Antibody Fv edits against a bacterial repeat domain-containing protein

Target, a bacterial repeat domain-containing protein (possibly one domain of it): MVLAALLVIVASAACDNGPMEAGERGHDESGEESNASLTKTDVFDQTRGGARLILRWNETEQAFVGTAENVTSGVIRRVRVEVHLSNGTELGPTTPTDLASGESMPVRLDARGQVFDRWSAHAEVG

Starting Fv, numbered sequentially along its heavy (H:) and light (L:) chains, with target residues left unprefixed below: VH: EVQLVESGGGLVQPGGSLRLSCAASGFTFDDITISWVRQAPGKGLEWVASIDPVKGFTDYADSVKGRFTISADTSKNTAYLQMNSLRAEDTAVYYCARSNVNNLFFDLWGQGTLVTVSS VL: DIQMTQSPSSLSASVGDRVTITCRASQDILLWLAWYQQKPGKAPKLLIYSASRLQSGVPSRFSGSGSGTDFTLTISSLQPEDFATYYCQQSYSVPFTFGQGTKVEIK

Folding the sequences together gives this model.
Amino acid sequence: MVLAALLVIVASAACDNGPMEAGERGHDESGEESNASLTKTDVFDQTRGGARLILRWNETEQAFVGTAENVTSGVIRRVRVEVHLSNGTELGPTTPTDLASGESMPVRLDARGQVFDRWSAHAEVG
Amino acid sequence: EVQLVESGGGLVQPGGSLRLSCAASGFTFDDITISWVRQAPGKGLEWVASIDPVKGFTDYADSVKGRFTISADTSKNTAYLQMNSLRAEDTAVYYCARSNVNNLFFDLWGQGTLVTVSS
Amino acid sequence: DIQMTQSPSSLSASVGDRVTITCRASQDILLWLAWYQQKPGKAPKLLIYSASRLQSGVPSRFSGSGSGTDFTLTISSLQPEDFATYYCQQSYSVPFTFGQGTKVEIK
Repeated sequence: MVLAALLVIVASAACDNGPMEAGERGHDESGEESNASLTKTDVFDQTRGGARLILRWNETEQAFVGTAENVTSGVIRRVRVEVHLSNGTELGPTTPTDLASGESMPVRLDARGQVFDRWSAHAEVG
Repeated sequence: EVQLVESGGGLVQPGGSLRLSCAASGFTFDDITISWVRQAPGKGLEWVASIDPVKGFTDYADSVKGRFTISADTSKNTAYLQMNSLRAEDTAVYYCARSNVNNLFFDLWGQGTLVTVSS
Repeated sequence: DIQMTQSPSSLSASVGDRVTITCRASQDILLWLAWYQQKPGKAPKLLIYSASRLQSGVPSRFSGSGSGTDFTLTISSLQPEDFATYYCQQSYSVPFTFGQGTKVEIK
């Protein structure tokens, strides 16, 4: 298991991740804004909730394509991925999928018809 | 029982047209893609076209672009393949298949319908 | 277009044998690889998806491995019902392409 992804470092500590509320906080969009500066040539590579998401824009497919890996020693349930576009659109979530320890899954979010120049992504669990 | 059933195959002359149907039962068209995959006699599998029935996105193999049109009617739980300007090399068993929009692997297939293009 | 090359194109094996089929993609497809089984006169049946995940209802003697460009389907102990043609398929990018198939026959 390689921990080279640098990383949502304190995803656990600060988050409230809040995304959904799950506890967390009403200010979660601010964190998304700080990460929303990826260009179409950048690669997203961060771990959240034990799921390492590597994702990039595929110009030919007009989609974000990549993988999610469980880098923990236990099962992660209901891993799903969302992408936020600079035009205000949110793509996803992908179909929730359980990942056994060390297991990976492919990720795809279709963005055909969207006009944007920046994006961000995150994995949700549970 | 979850299934796909193709219909509409038959014998047609070169340059002719044919419309295939793919009727789904046991599931709805949410979050799935319907594809047509064909197999010429004694040959391997060839992807032909795909549609996301809800969002309307379509994709075609180069060999059929401009001649074939995939469509779907979610209220009838049915997908269609309109085949125009048919050629001898279009002769095949045509399968419809289902995949998830996020995991593009065909987890459900129909039994196939034979299209023969011959003079 | 991404070409998928299977090896071997055919093989003969006995019940109980370990069978290995390989599939090579002409470019990196990450984990977007599936394996299908097809018997004469029947539609293909999904065995393995996402390179290594076993489809529901498929016997555990089937397994898949690999990522990137090199993938393997393994049948740990061949059974009489496993004599069929096997196809790999990539769904990384359009056109979604299949390997040419591997026919597994009884020796």

All structures and changes in binding described here were computed, and none was confirmed by experiment.

1. The L:V94T mutant scored about level with the starting Fv, which remained the working design. L:Val94, in CDR-L3, hydrogen-bonded to the target's loop residue Glu61 through its backbone, and threonine kept that bond. A main-chain bond does not need a particular side chain, and threonine is close to valine in size and branching, which probably explains the tolerance. Elsewhere, H:Asn102 lost its bond to the Thr95 backbone, H:Phe105 came off Pro106 and L:Leu31 came off Thr67, with no evident net cost.

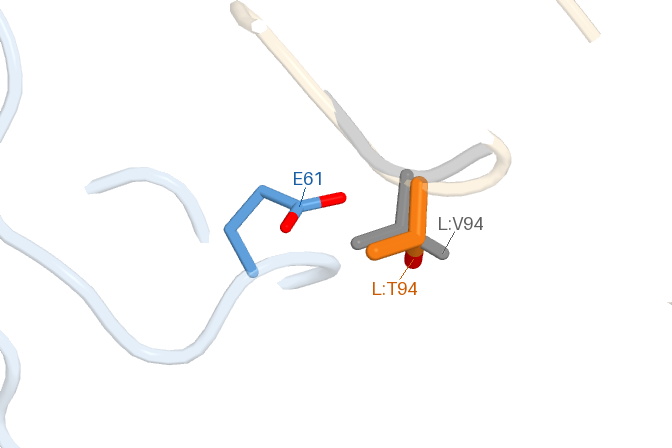
L:V94T beside the target's Glu61, with the old side chain in gray, the new one in orange and target residues in blue. Only one of the repeated predictions is pictured each time, with dashes for its possible hydrogen bonds; the discussion ignores those that don't recur across predictions.

2. With H:F57Y, predicted binding was weaker than for the working design, and the edit was dropped. H:Phe57, in CDR-H2, had rested against Asp110 at the end of a target strand and Arg112 in the following loop. Tyrosine still lay against Arg112 and hydrogen-bonded to its backbone, but the Asp110 contact was gone and the Fv shifted on the target. In this setting, accommodating the added hydroxyl may have cost more than the new bond returned.

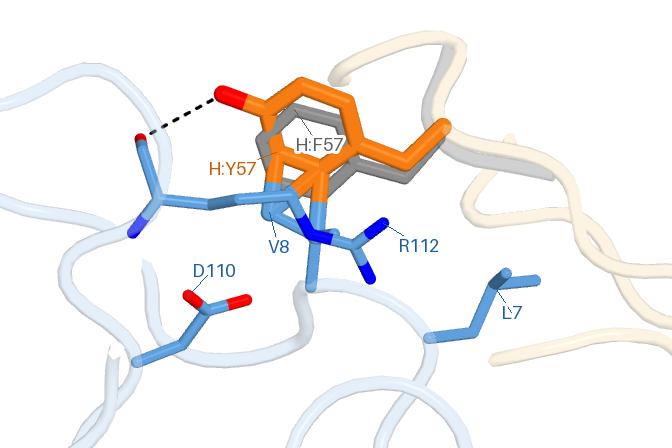
H:F57Y with the target's Leu7, Val8, Asp110 and Arg112, the old binder overlaid on the new pose.

3. L:V94I scored below the working design and was not kept. Isoleucine preserved the backbone bond to Glu61, and its extra carbon found no new partner. The losses were in the heavy chain, where H:Phe57 left Asp110 and H:Asn102, in CDR-H3, lost its hydrogen bonds to the backbones of Thr95 and Arg108. The larger side chain may have slightly altered how the Fv sat, although the local contacts did not show how.

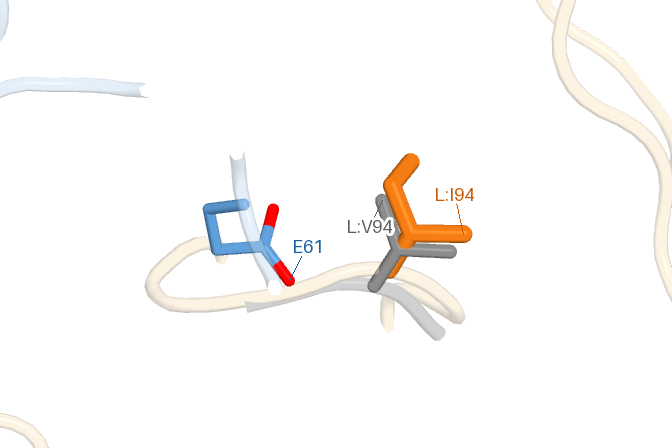
L:V94I next to the target's Glu61.

4. Predicted binding was far weaker for L:W32G, so the working design stayed as it was. L:Trp32, in CDR-L1, had covered Val65, Pro106, Val107 and Arg108, a patch spanning two target strands. Glycine made no lasting contact with the target. Valine, proline and the aliphatic stem of arginine offer a largely nonpolar surface that suits an aromatic ring, and removing the side chain presumably left that surface uncovered. Glycine may also have made the loop more flexible.

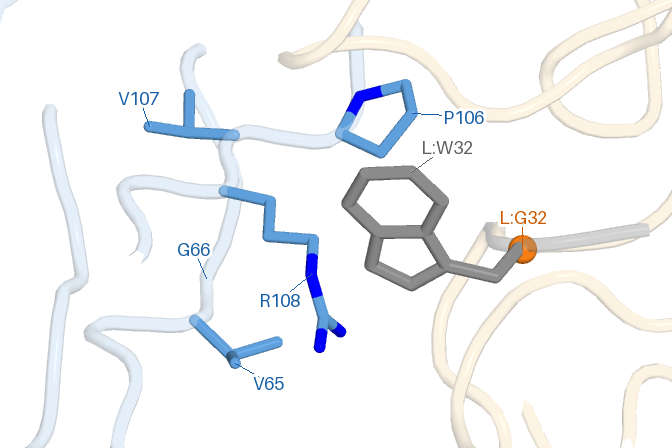
L:W32G and the target's Val65, Gly66, Pro106, Val107 and Arg108.

5. The mutant H:D59A/H:L104I/H:F105W/L:S91D scored far below the working design and was discarded. Before these edits, H:Asp59 formed a salt bridge with Arg112, H:Leu104 lay against Arg108, H:Phe105 lay against Pro106, and L:Ser91 only grazed Arg108. The mutant could not be placed reliably on the target, so its contacts could not be read. Alanine cannot make the salt bridge, isoleucine and tryptophan reshape two packing residues of CDR-H3, and aspartate adds a charge that may have been hard to accommodate even near an arginine. Any of these could have contributed, and none was isolated.

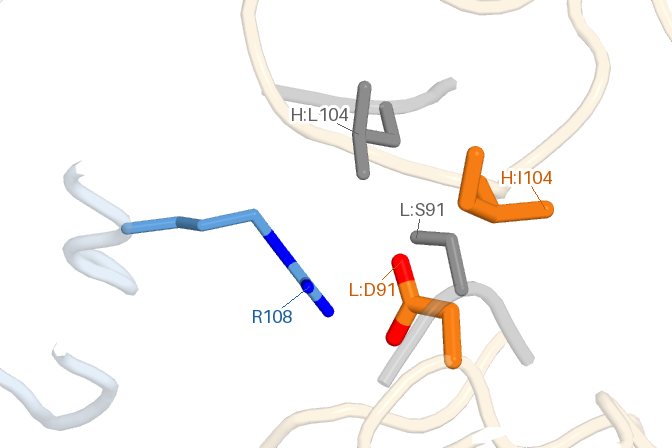
L:S91D and H:L104I around the target's Arg108.

6. H:T58P scored above the working design and replaced it. H:Thr58, in CDR-H2, had hydrogen-bonded to Arg112 through its backbone. Proline made only glancing contact there, while the neighboring H:Phe57 gained a backbone bond to the same arginine. H:Phe57 also left Asp110, H:Asn100 lost its bond to Thr95, and H:Asn102 came off Thr94. With more contacts lost than gained, the interface did not readily explain the improvement. Proline restricts the main chain, so it may have steadied CDR-H2 in an alternative way of holding Arg112.

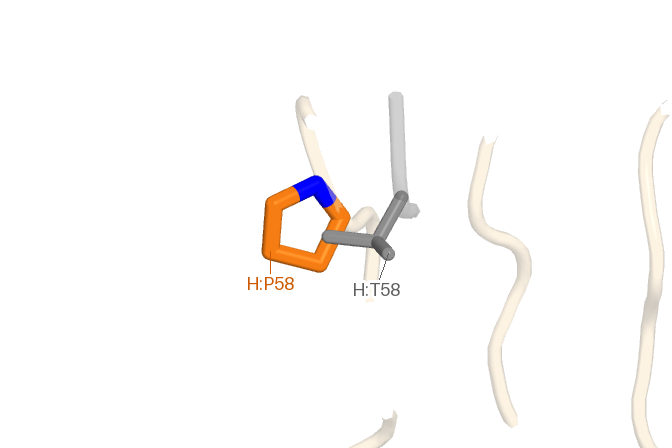
The H:T58P site, with no target residue near enough to be drawn.

7. On the working design that now carried H:Pro58, H:F57Y gave far weaker predicted binding and was set aside. Phenylalanine had made a backbone bond to Arg112 and rested against both Arg112 and Gly113. Tyrosine kept the Arg112 interactions but not the Gly113 contact, and L:Arg53, in CDR-L2, lost its hydrogen bond to the Asp98 backbone. The hydroxyl added no interaction to offset these changes, though they seemed small for so large a drop.

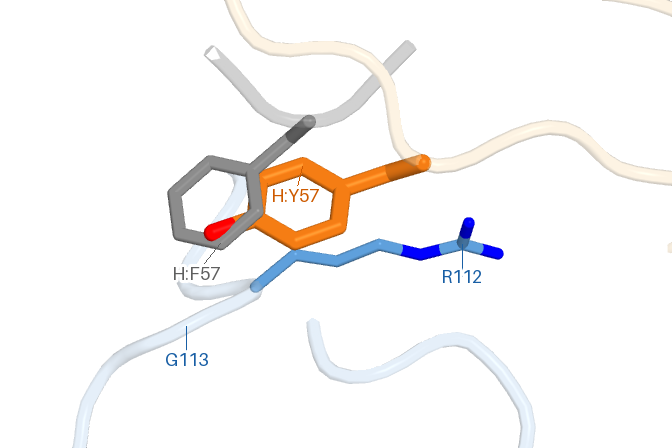
H:F57Y beside the target's Arg112 and Gly113.

8. L:V94I, made on the same working design, scored far below it and was not carried forward. The backbone bond to Glu61 was the same with either residue, and the only other change was a gain, a backbone hydrogen bond from L:Tyr92 to Arg108. The contacts did not account for this result. An added hydrogen bond was evidently no guarantee of a better prediction.

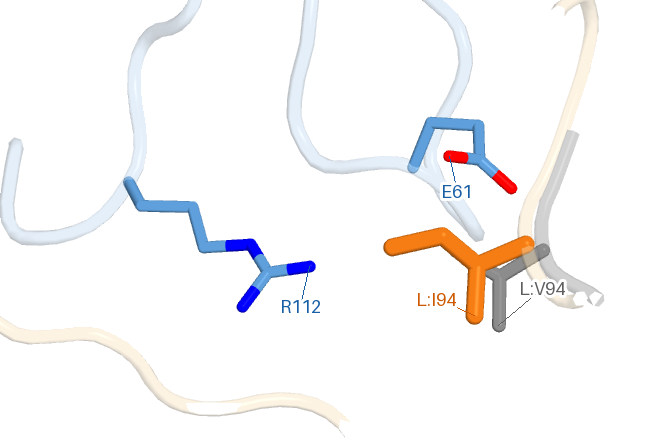
L:V94I with the target's Glu61 and Arg112.

9. Predicted binding became far stronger with L:W32F, and this mutant became the working design. In the H:Pro58 background, tryptophan had touched Pro106, Val107 and Arg108 but no longer reached Val65. Phenylalanine kept those contacts and took in Val65 as well. H:Asn100 regained its bond to Thr95, and L:Tyr92 made a backbone bond to Arg108. Taken with the glycine mutant, this suggested that the patch needed a substantial nonpolar side chain, and that the compact phenyl ring fitted it better than the wider indole, perhaps letting the surrounding loops settle closer.

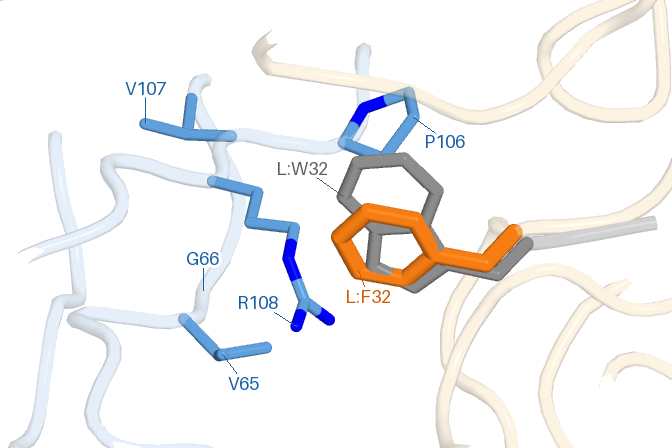
L:W32F against the target's Val65, Gly66, Pro106, Val107 and Arg108.

10. H:D31N left predicted binding essentially unchanged and was not adopted. Neither aspartate nor asparagine at this CDR-H1 position made a persistent contact with the target. Removing a negative charge while keeping the side chain's shape appeared to matter little away from the interface.

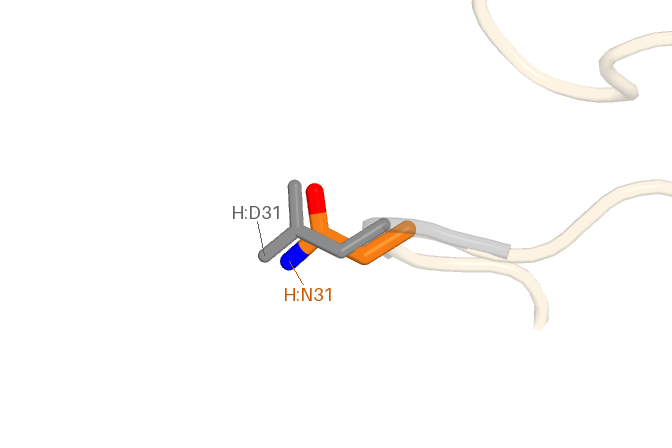
The H:D31N site, where no target residue lies close enough to be shown.

11. With L:Phe32 in place, H:F57Y scored about the same as the working design, which was retained. As in mutant 7, tyrosine kept the backbone bond and packing with Arg112 and gave up Gly113, but this time nothing was lost elsewhere. The same local change had now accompanied both a large drop and no change, so the Gly113 contact alone was unlikely to be decisive. A better-seated light chain may have made the hydroxyl easier to tolerate.

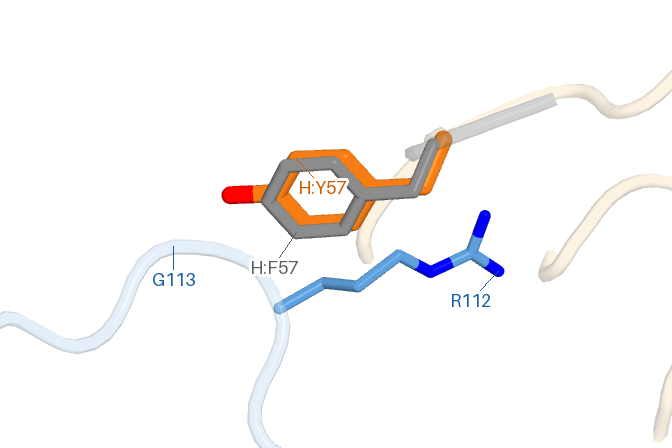
H:F57Y near the target's Arg112 and Gly113.

12. L:V94I made no appreciable difference to predicted binding on this working design, and valine was kept. The backbone bond to Glu61 persisted and no other contact changed. Isoleucine had therefore been unfavorable in two backgrounds and neutral in a third. Its cost seemed to depend on the rest of the interface, and in no case did the extra bulk reach new target surface.

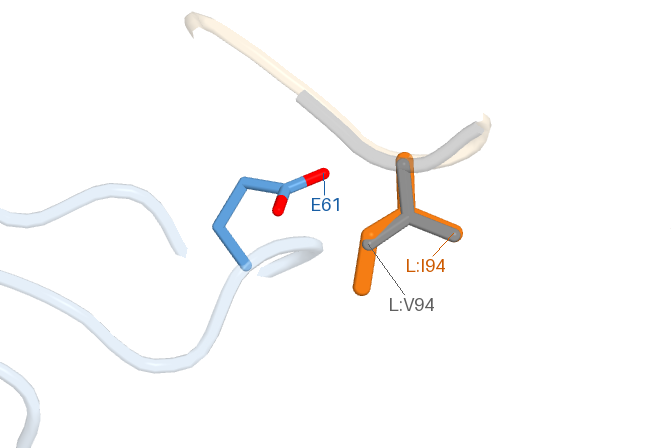
L:V94I alongside the target's Glu61.

13. The mutant H:D31N/H:P58T/H:F106L/L:F96L scored above the working design and took its place, with all four edits carried forward. Only H:58 touched the target, where the returning threonine restored the backbone bond to Arg112. H:Phe57 gave up its own bond to Arg112 and its contact with Gly113, and lay against Asp110 again. H:Asn102 gained a bond to the Thr95 backbone and a main-chain-to-main-chain bond with Arg108. H:Asn31 made no stable target contact, nor did either residue at H:106 in CDR-H3 or L:96 in CDR-L3. Those last two positions typically lie where the heavy and light domains meet, so the smaller leucines may have adjusted the loops indirectly. H:D31N had been neutral alone and the other edits were not separated, so the gain belonged to the set and did not establish threonine as better than proline.

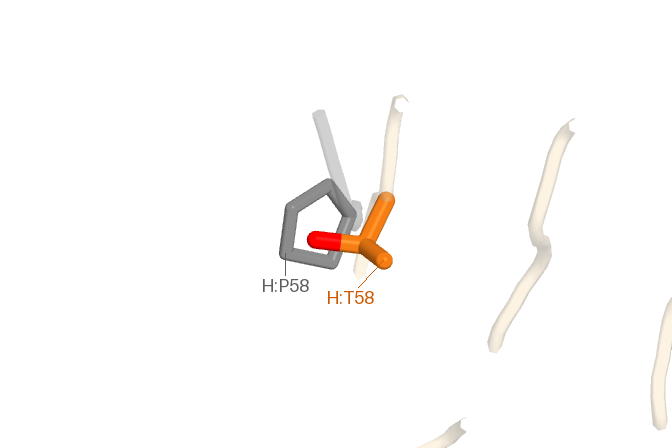
H:P58T in close-up, with no target residue within drawing range.

14. L:L31T scored on a par with the working design and was not taken up. L:Leu31, in CDR-L1, had packed against Thr67, Ser104, Met105 and Pro106, whereas the shorter threonine only brushed them. Close packing here apparently contributed little, or was offset by having a more polar side chain near the target's threonine and serine. The contrast with L:32 suggested that neighbors on the same target strands could differ greatly in importance.

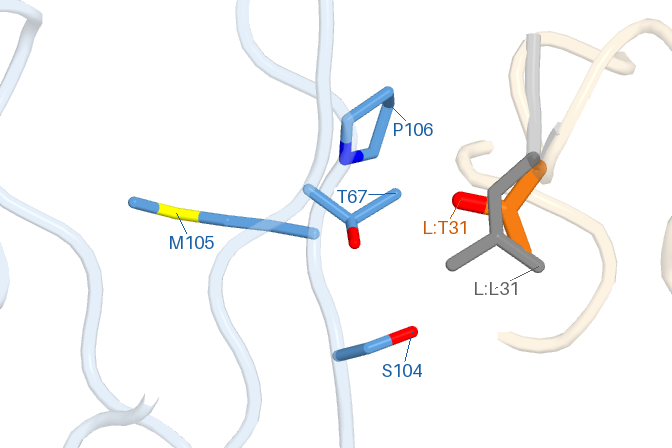
L:L31T facing the target's Thr67, Ser104, Met105 and Pro106.

15. Predicted binding was far weaker for L:L31D/L:F32N/L:S50V/L:Y92E, and the edits were rejected. In the working design, L:Leu31, L:Phe32 and L:Ser50 all met Pro106, while L:Phe32 and L:Tyr92 both met Val65. No dependable pose emerged for the mutant. It put two carboxylates and an amide where leucine and aromatic rings had covered a largely nonpolar surface, and burying such groups without partners is costly. Valine also added bulk at L:50, in CDR-L2. Losing the L:32 ring was a plausible cause in view of mutant 4, but the individual effects could not be separated.

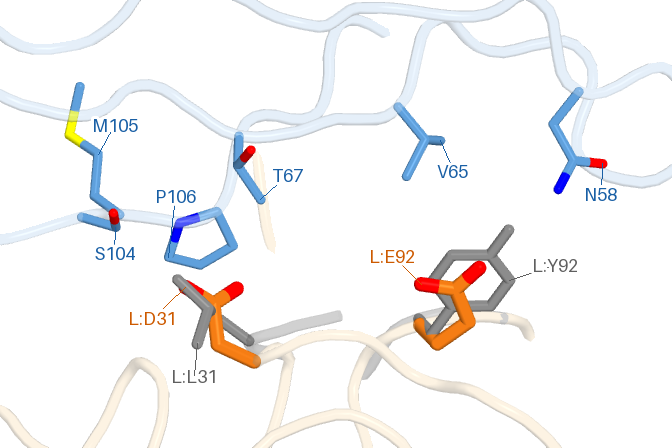
L:L31D and L:Y92E with the target's Asn58, Val65, Thr67, Ser104, Met105 and Pro106, the mutant overlaid on the earlier design's pose.

The best design overall was mutant 13, which differed from the start by H:D31N/H:F106L/L:W32F/L:F96L. It scored far above the starting Fv, and its interface was modelled with confidence.

Final Fv: VH: EVQLVESGGGLVQPGGSLRLSCAASGFTFDNITISWVRQAPGKGLEWVASIDPVKGFTDYADSVKGRFTISADTSKNTAYLQMNSLRAEDTAVYYCARSNVNNLFLDLWGQGTLVTVSS VL: DIQMTQSPSSLSASVGDRVTITCRASQDILLFLAWYQQKPGKAPKLLIYSASRLQSGVPSRFSGSGSGTDFTLTISSLQPEDFATYYCQQSYSVPLTFGQGTKVEIK

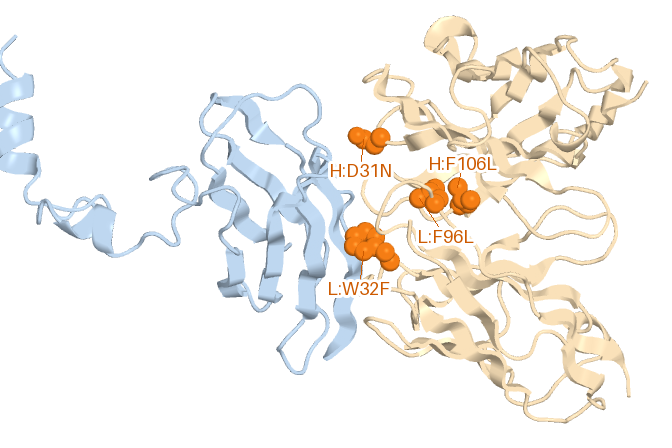
The whole final complex, with the target in pale blue, the binder in pale orange and side chains that differ from the start as orange spheres.

Against this target, the predictions favored above all a compact aromatic ring at L:32, covering Val65, Pro106, Val107 and Arg108. Phenylalanine was preferred to tryptophan, and glycine was strongly disfavored. Around that ring, the best design packed L:Tyr92 on Val65, L:Leu30 on Gly66 and Thr67, H:Phe105 and L:Ser50 on Pro106, and H:Leu104 on Arg108, while L:31 accepted either leucine or threonine.

Polar contacts surrounded this nonpolar center. Arg112 was held by a salt bridge from H:Asp59, a backbone bond from H:Thr58 and the ring of H:Phe57. H:Asn100 and H:Asn102 hydrogen-bonded to Thr95, with H:Asn102 also engaging the Arg108 backbone, and L:Arg53 paired with Glu103 and the Asp98 backbone. Most of these residues were never varied alone, so their roles rested on the modelled contacts. Glu61 was bound through the main chain of L:94, where valine or the similarly sized threonine sufficed.

The predictions gave no support to tyrosine at H:57 or isoleucine at L:94, which were neutral at best. They ran strongly against stripping the ring from L:32, and against combined edits that put polar and acidic side chains over the nonpolar patch or removed the Arg112 salt bridge while reshaping the contacts with Pro106 and Arg108.